# Fitting a minibinder to a putative pre-16S rRNA nuclease

How do you cover a surface where greasy side chains sit among amides, charges and exposed backbone? Burying the hydrocarbon is favorable, but each polar group that loses its water needs a new partner. That is the problem posed by our target, a putative pre-16S rRNA nuclease from the FCB group of bacteria.

Here is the target: MKMNSPGRILGIDYGTKRVGIAVSDPMQIIAQGISTLPNDGTLLKRIGDIISQMSVKEVVIGKPLKLDGKSGESADAVSNFAQRLRNTFHLKVIEWDERFTSTIAHRTQVELGIKKKARRNKENIDKLASQIILQSYLDSPRNS

And here is the starting binder, 91 residues long: SEERRRAARRLEEAAREFERRAEYYRRRLPDDFNAEALIVFGRVYIEDLREALESGEKSEEEIRRRLEFIEEKAEAILEWLEERVEEKRAQ

Co-folded model of the target and the binder:
């Protein structure tokens, strides 16, 4: 096959109660939010199912650092979960600093309007957040 | 410069085509959050480069590279929207 697709990247917005999931296309151009998962004992199994079913090759998880660059409890939880993902699935896991959200991603969030039906539906909010994280990573100079 | 003017014309042609095609698909995908999000991404990509062209702050090489990149993003968005519409027609 002449096409050498780098494979899909999974984007994660890790929250204490809910986890937003996004995925890229196989050529890593566009991210889409796909689901919101409960953060309970089933989480790793559900992520594993997605990784297998969609042939995910890499994971990006948002790391919510404080504005002064210090880690807080949320960032520590993300780092711990990222390590569990590495140990469980043996995939590259990038902890993406959310302070580097691209101008494009930020403007997109504003343009969609937080007041619209997306904001009123928590599932869509979590999916958008994961999509923003993943799209910012895809648009970074790592693969361009 | 002539390169910047040509890039600006190319950008506006891409913007016009994106809006026309995106609106066609959007009408066929009512209440589809993912479709709306992708369309807004496409609009923001285009506007960001338009602002860069107007500012004059970016080099001609960077403008050219970003235009090619944005055309790739816009086309991928439109292809996804088309596939989604075809999936709805099939069931």
């Amino acid at each position: 096959m002449k096409m050498n697709s780098p494979g899909r990247i999974l984007g994660i917005d890790y929250g204490t109660k809910r986890v937003g999931i996004a995925v890229s296309d196989p050529m890593q151009i566009i991210a889409q939010g796909i689901s919101t998962l409960p953060n309970d004992g089933t989480l790793l199994k559900r992520i594993g199912d997605i990784i297998s079913q969609m042939s995910v090759k890499e994971v990006v998880i948002g790391k919510p650092l404080k504005l002064d660059g210090k880690s807080g409890e949320s960032a520590d939880a993300v780092s711990n979960f990222a390590q569990r993902l590495r140990n469980t699935f043996h995939l590259k896991v990038i902890e993406w600093d959310e302070r580097f959200t691209s101008t494009i991603a930020h403007r997109t969030q504003v343009e969609l309007g937080i007041k619209k039906k997306a904001r009123r539906n928590k599932e869509n909010i979590d999916k958008l957040a994961s999509q923003i994280i993943l799209q910012s990573y895809l648009d970074s100079p790592r693969n361009s | 410069s002539e390169e910047r003017r040509r890039a600006a014309r190319r950008l506006e042609e891409a913007a016009r085509e994106f809006e026309r095609r995106a609106e066609y698909y959007r009408r066929r995908l009512p209440d589809d959050f993912n479709a709306e999000a992708l369309i807004v991404f496409g609009r923001v990509y285009i506007e960001d480069l338009r602002e860069a062209l107007e500012s004059g702050e970016k080099s001609e090489e960077e403008i050219r590279r970003r235009l090619e990149f944005i055309e790739e993003k816009a086309e991928a968005i439109l292809e996804w929207l088309e596939e989604r519409v075809e999936e709805k027609r099939a069931q």

Every structure and every verdict on binding here comes from computation, with nothing measured. The binder meets the target mainly through its second and third helices. We compare each variant with the parent, meaning the best design so far.

## N34K

We begin on helix 2, where binder Asn34 hydrogen-bonds to the backbone of target Gly33. With lysine here, predicted affinity decreases sharply. Lysine makes the same bond, and target Ile30 merely trades binder Ile77 for Leu38, so the contacts leave the loss unexplained.

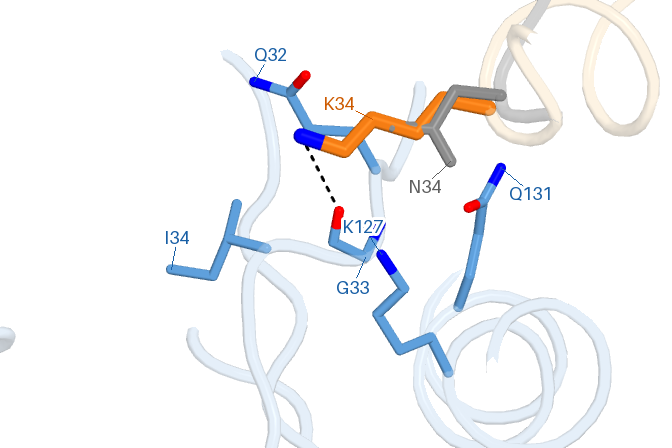
N34K near target Gly33, with the old side chain gray, the new one orange and target residues blue. Throughout, dashed lines are the polar contacts of just the one model drawn; only those that persist from model to model count as bonds in the text.

## F41T + A76F

Binder Phe41, on helix 2, nestles among target Ile104, Ala105, Thr108, Gln131, Ile132 and Gln135, while Ala76, on helix 3, touches target Ile29 and Ile30. Mutating both brings a large decrease in predicted affinity. The binder cannot be placed reliably; threonine may leave a cavity, or the new phenylalanine may crowd the target's loop.

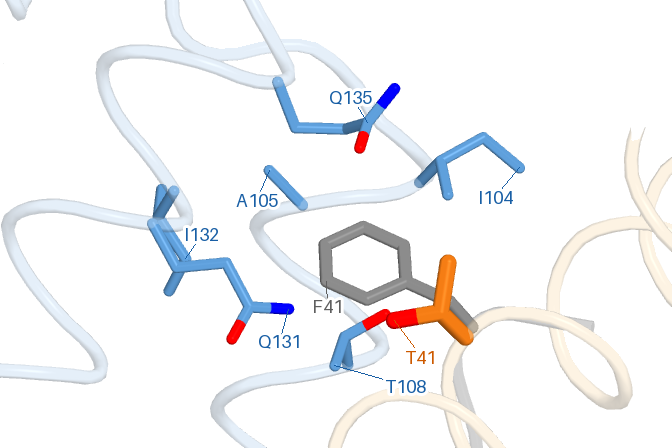
F41T among target Ile104, Thr108, Ile132 and Gln135.

## D31Q

Asp31, in a binder loop, forms a salt bridge with target Lys117. Glutamine leaves predicted affinity essentially unchanged. It finds no lasting partner, though binder Glu36 now touches target Leu112. The bridge probably contributes little.

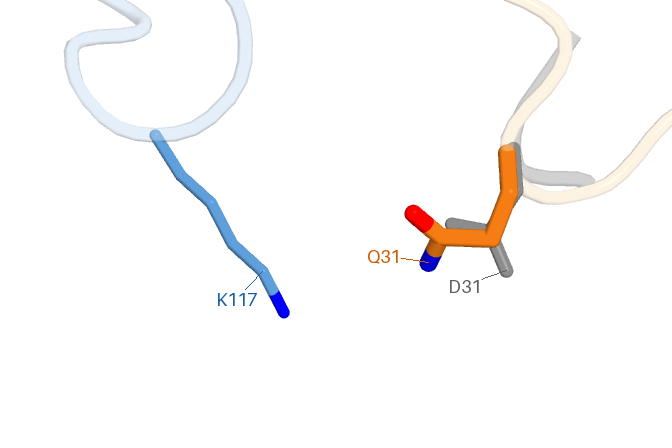
D31Q beside target Lys117.

## A37Q + K73Y

Binder Ala37 only grazes target Thr108, Leu112 and Gln131. Lys73, on helix 3, lies against target Ile29 and Ile30, hydrogen-bonds to the Ile29 backbone and pairs with Asp139. Predicted affinity decreases steeply for this variant, and no trustworthy pose emerges. Losing the positive charge is a plausible cause, but so is crowding by glutamine.

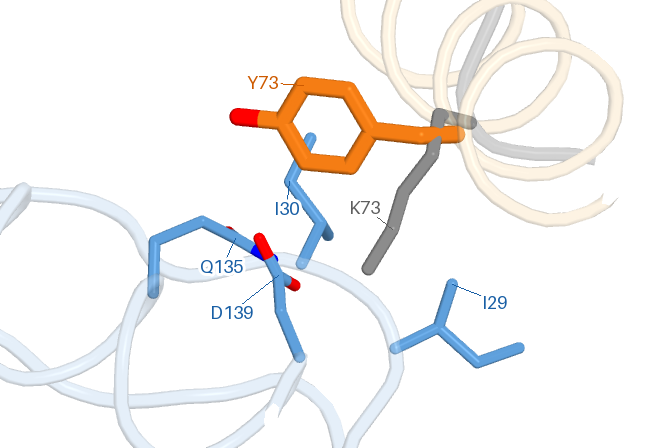
K73Y with target Ile29, Ile30 and Asp139.

## N34F + F41I

Now we replace both Asn34, the partner of target Gly33, and Phe41, with its broad footprint on the target's helices. The result is a large decrease in predicted affinity. Phe34 touches target Gln32, Gly33, Ile34 and Lys127 but loses the hydrogen bond, and Ile41 reaches only target Thr108. Either loss could be responsible.

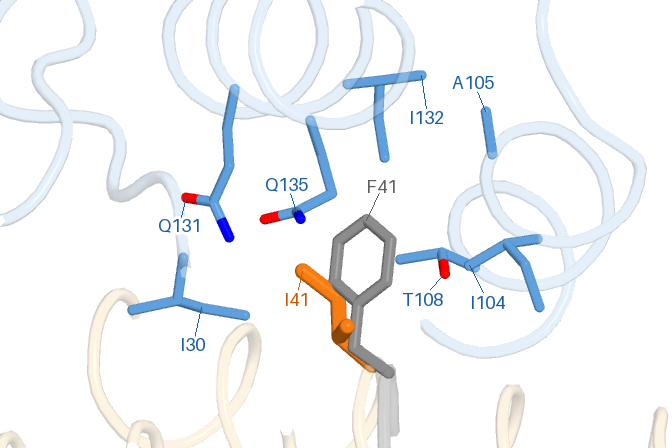
F41I among target Ile104, Thr108 and Ile132.

## F33L + V40I

On helix 2, Phe33 rests against target Ala118, Asn124 and Leu128, and Val40 against target Thr108, Glu111 and Leu112. Predicted affinity increases, and this variant becomes the parent.

Leu33 keeps only Asn124, while Ile40 keeps valine's partners. Binder Glu36 and Ala37 gain contact with target Leu112, and Glu36 pairs with target Lys117, although binder Phe41 and Ile77 lose some packing. The helix may settle more comfortably, but we cannot credit either mutation alone.

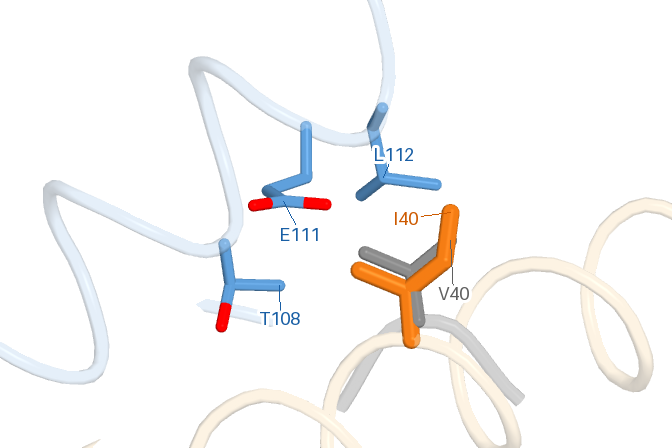
V40I against target Thr108, Glu111 and Leu112.

## W80V

Trp80, on helix 3, covers target Ile30 and Gln32 and hydrogen-bonds to the latter. When it becomes valine, predicted affinity decreases. Only packing on Gln32 survives, and binder Asn34 shifts from target Gly33 toward Gln131. Valine presumably misses both the reach and the NH of the indole ring.

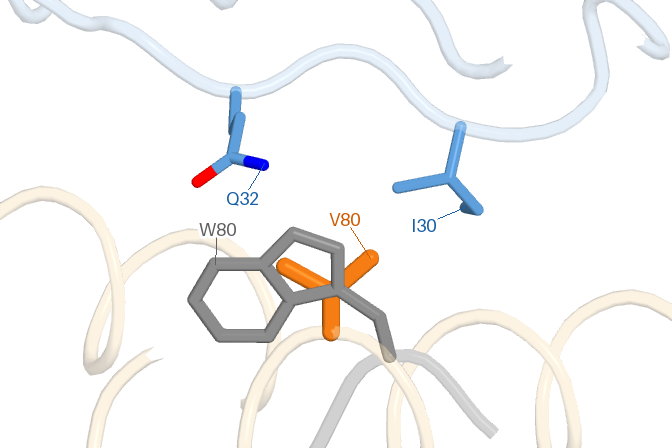
W80V beside target Ile30 and Gln32.

## E72I

Glu72, also on helix 3, leans on target Ile29. Isoleucine increases predicted affinity and is carried forward. Its partner is still Ile29, so the likely gain is a better chemical match, with hydrocarbon replacing a charged group beside a greasy side chain.

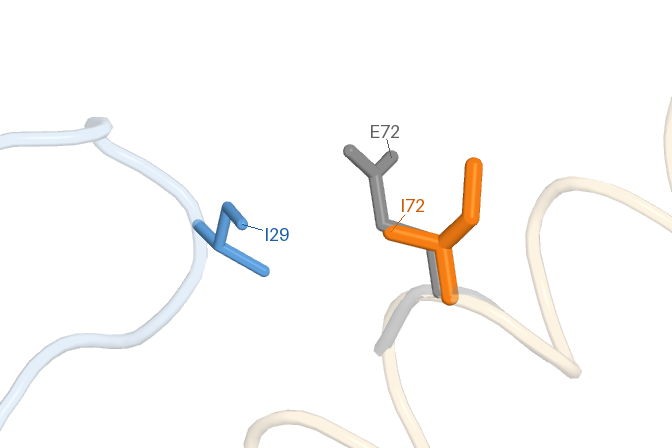
E72I beside target Ile29.

## V44I + E71R

Val44, on helix 2, touches target Ile104 and Arg107; Glu71, on helix 3, has no persistent target partner. Together the mutations increase predicted affinity, and both join the parent. Ile44 keeps the same neighbors, Arg71 stays uninvolved, and binder Phe41 regains target Gln131. The extra carbon may fill space better, though the charge reversal could also contribute.

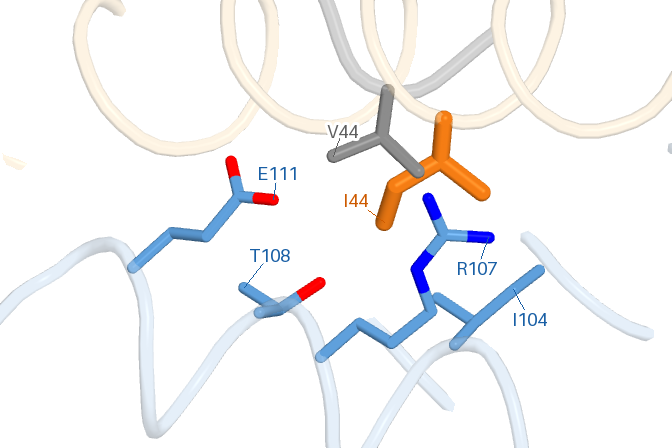
V44I with target Ile104 and Arg107.

## F41D + F69H

Binder Phe41 still spans the patch around target Ile104 and Ile132, while Phe69, on helix 3, lies against target Asp139. Here predicted affinity decreases greatly. Asp41 puts a negative charge near Asp139, His69 makes no stable contact, and binder Tyr45 loses its hydrogen bonds to the target. Repulsion probably compounds the lost packing.

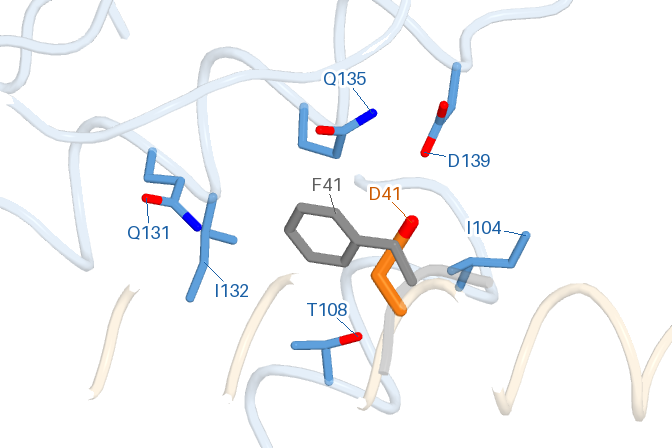
F41D near target Ile104, Ile132 and Asp139.

## Y45H + F69Y

Tyr45, on helix 2, hydrogen-bonds to target Gln135 and Asp139, and both it and binder Phe69 rest against Asp139. This pair of mutations causes a steep decrease in predicted affinity. Both new residues bond to Asp139, and His45 touches target Ile104, but the Gln135 bond is gone. Histidine may be too short to link both partners, although Tyr69 could share the blame.

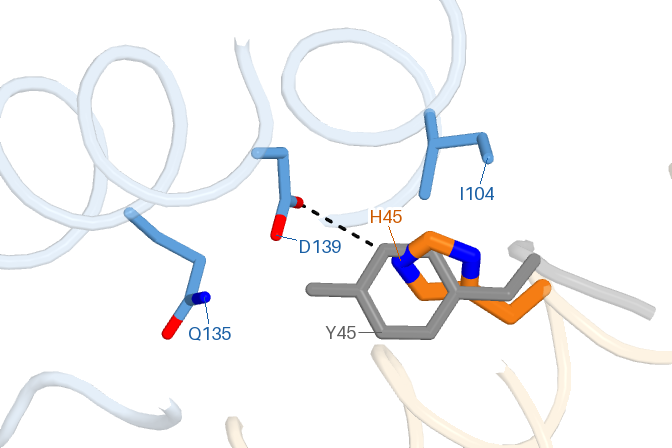
Y45H with target Ile104, Gln135 and Asp139.

## E47Q

Glu47, on helix 2, just brushes target Arg107. Removing its charge makes no appreciable difference to predicted affinity. Glutamine is equally peripheral, suggesting that these opposite charges contribute little as a pair.

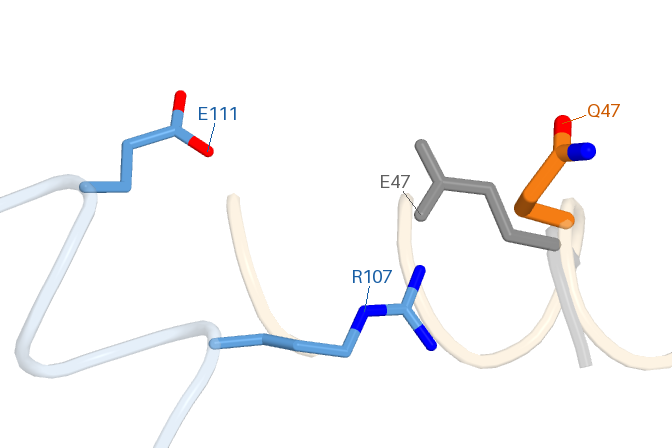
E47Q near target Arg107 and Glu111.

## N34Q + K73R

In this parent, Asn34 touches target Gln32 and hydrogen-bonds to Gly33 and Gln131; Lys73 links target Ile29 and Asp139. Predicted affinity decreases with these substitutions. The hydrogen bonds and salt bridge persist, and Arg73 even adds a bond to the backbone of target Leu138. Perhaps longer side chains reach the same partners with more strain.

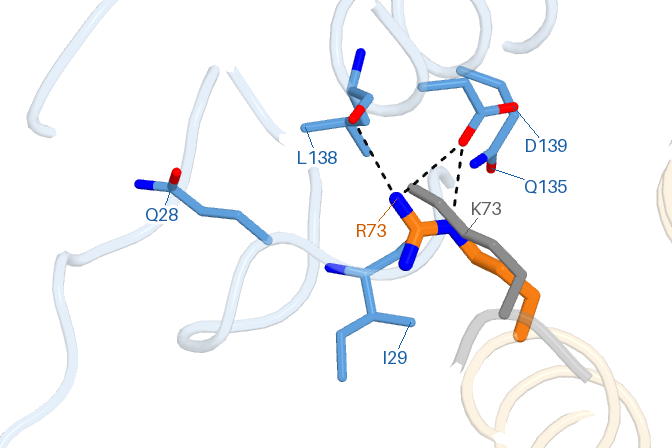
K73R among target Ile29, Leu138 and Asp139.

## F69Y

Next, binder Phe69, which lies against target Asp139, gains a hydroxyl with no accompanying mutation. We see a decrease in predicted affinity. This time Tyr69 holds no steady contact, so the hydroxyl may be hard to accommodate while binder Tyr45 engages Asp139.

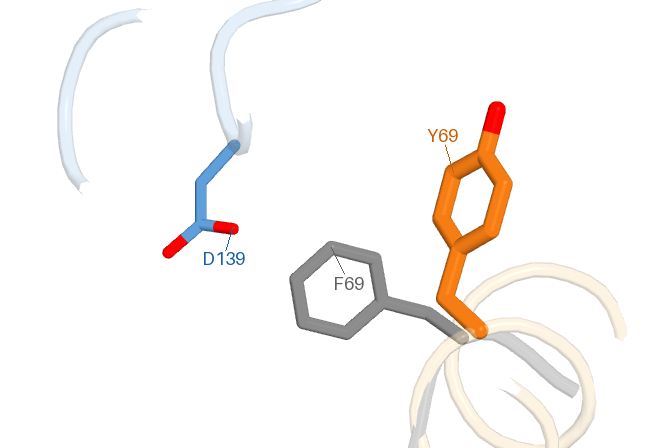
F69Y near target Asp139.

## E47W + F69I

This variant changes Glu47, at the fringe of target Arg107, and Phe69, the neighbor of target Asp139. Its predicted affinity decreases. Trp47 hardly reaches Arg107 and Ile69 loses Asp139. Binder Asp48 also loses its salt bridge to Arg107, and Lys73 its bond to target Ile29. Removing the phenyl ring may be the cause, but tryptophan is never tested alone.

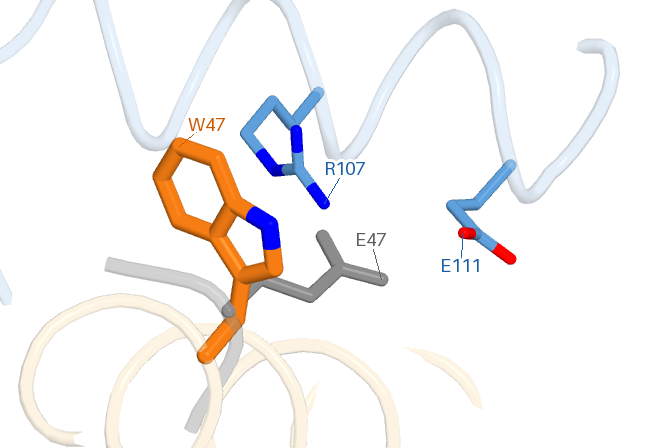
E47W near target Arg107 and Glu111.

## W80F

We return to binder Trp80, which covers target Ile30 and hydrogen-bonds to Gln32. Phenylalanine decreases predicted affinity sharply. It touches target Ser24, Asp25, Ile30 and Gln32 but cannot donate that bond, and binder Asn34 again lets go of target Gly33. Taken with valine, this suggests that tryptophan helps align the neighboring contacts.

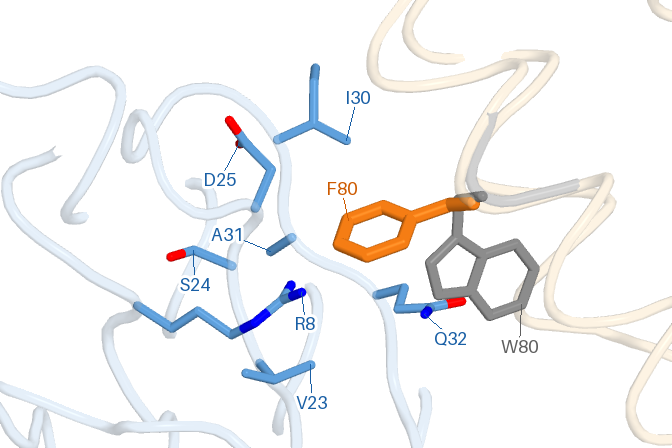
W80F near target Ser24, Asp25, Ile30 and Gln32, with the old binder laid onto the new pose.

## E47Y

Binder Glu47, only in glancing contact with target Arg107, now becomes tyrosine. Predicted affinity holds about level, and the parent stays. The ring does settle against Arg107, but an added contact at this edge apparently buys little.

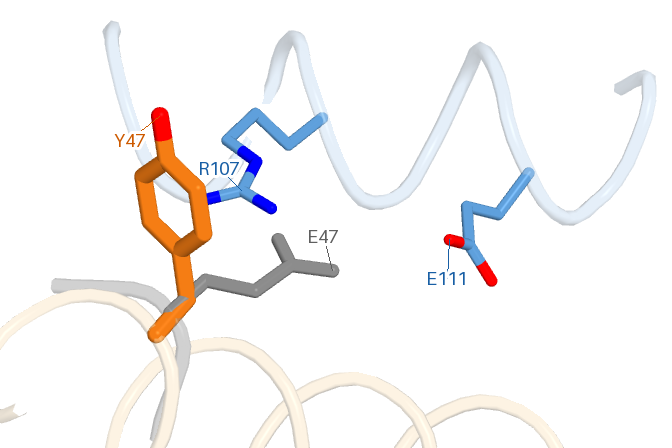
E47Y near target Arg107 and Glu111.

## L33V + N34E

Binder Leu33 touches target Asn124, and Asn34 bridges target Gly33 and Gln131. Replacing both produces a large decrease in predicted affinity. Val33 moves to target Leu128. Glu34 pairs with target Lys127 and bonds to Gln131 through its own backbone, but loses Gly33. A carboxylate cannot donate hydrogen bonds as an amide does, which may explain part of the loss.

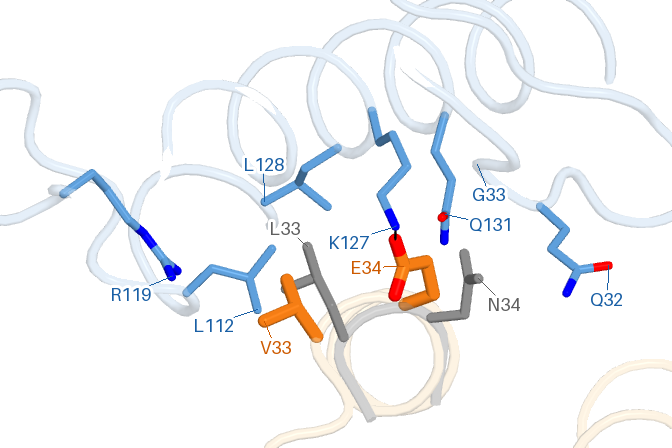
L33V + N34E among target Gly33, Lys127, Leu128 and Gln131.

## F33L + V40I + V44I + E71R + E72I

The best design carries these mutations. Its interface is modelled with confidence, and its predicted affinity increases greatly over the start.

Here is its sequence: SEERRRAARRLEEAAREFERRAEYYRRRLPDDLNAEALIIFGRIYIEDLREALESGEKSEEEIRRRLEFIRIKAEAILEWLEERVEEKRAQ

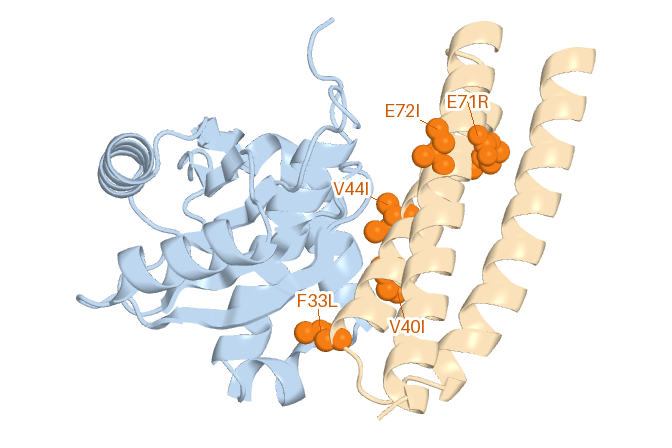
The final complex, with the target pale blue, the binder pale orange and side chains that differ from the start as orange spheres.

So what does this target want? Along helix 2, the predictions favor phenylalanine at 41, spanning target Ile104, Thr108 and Ile132. They favor isoleucines at 40 and 44 and leucine at 33, although each arrives with a companion mutation. On helix 3, they favor isoleucine at 72 against target Ile29, the one gain traceable to a single mutation, and phenylalanine at 69.

Around that packing, the preferred polar groups are binder Asn34 for target Gly33 and Gln131, Tyr45 for target Gln135 and Asp139, Lys73 for the target's Ile29 backbone and Asp139, and Trp80 for target Gln32. The case for Phe41, Tyr45 and Lys73, like that for keeping alanine at binder positions 37 and 76, rests on paired mutations. Positions 31 and 47 look tolerant.

The predictions argue against shrinking or charging binder position 41, enlarging Asn34, or replacing Trp80 or Phe69. Above all, they favor refining the hydrophobic fit while leaving the well-placed hydrogen-bonding side chains as they are.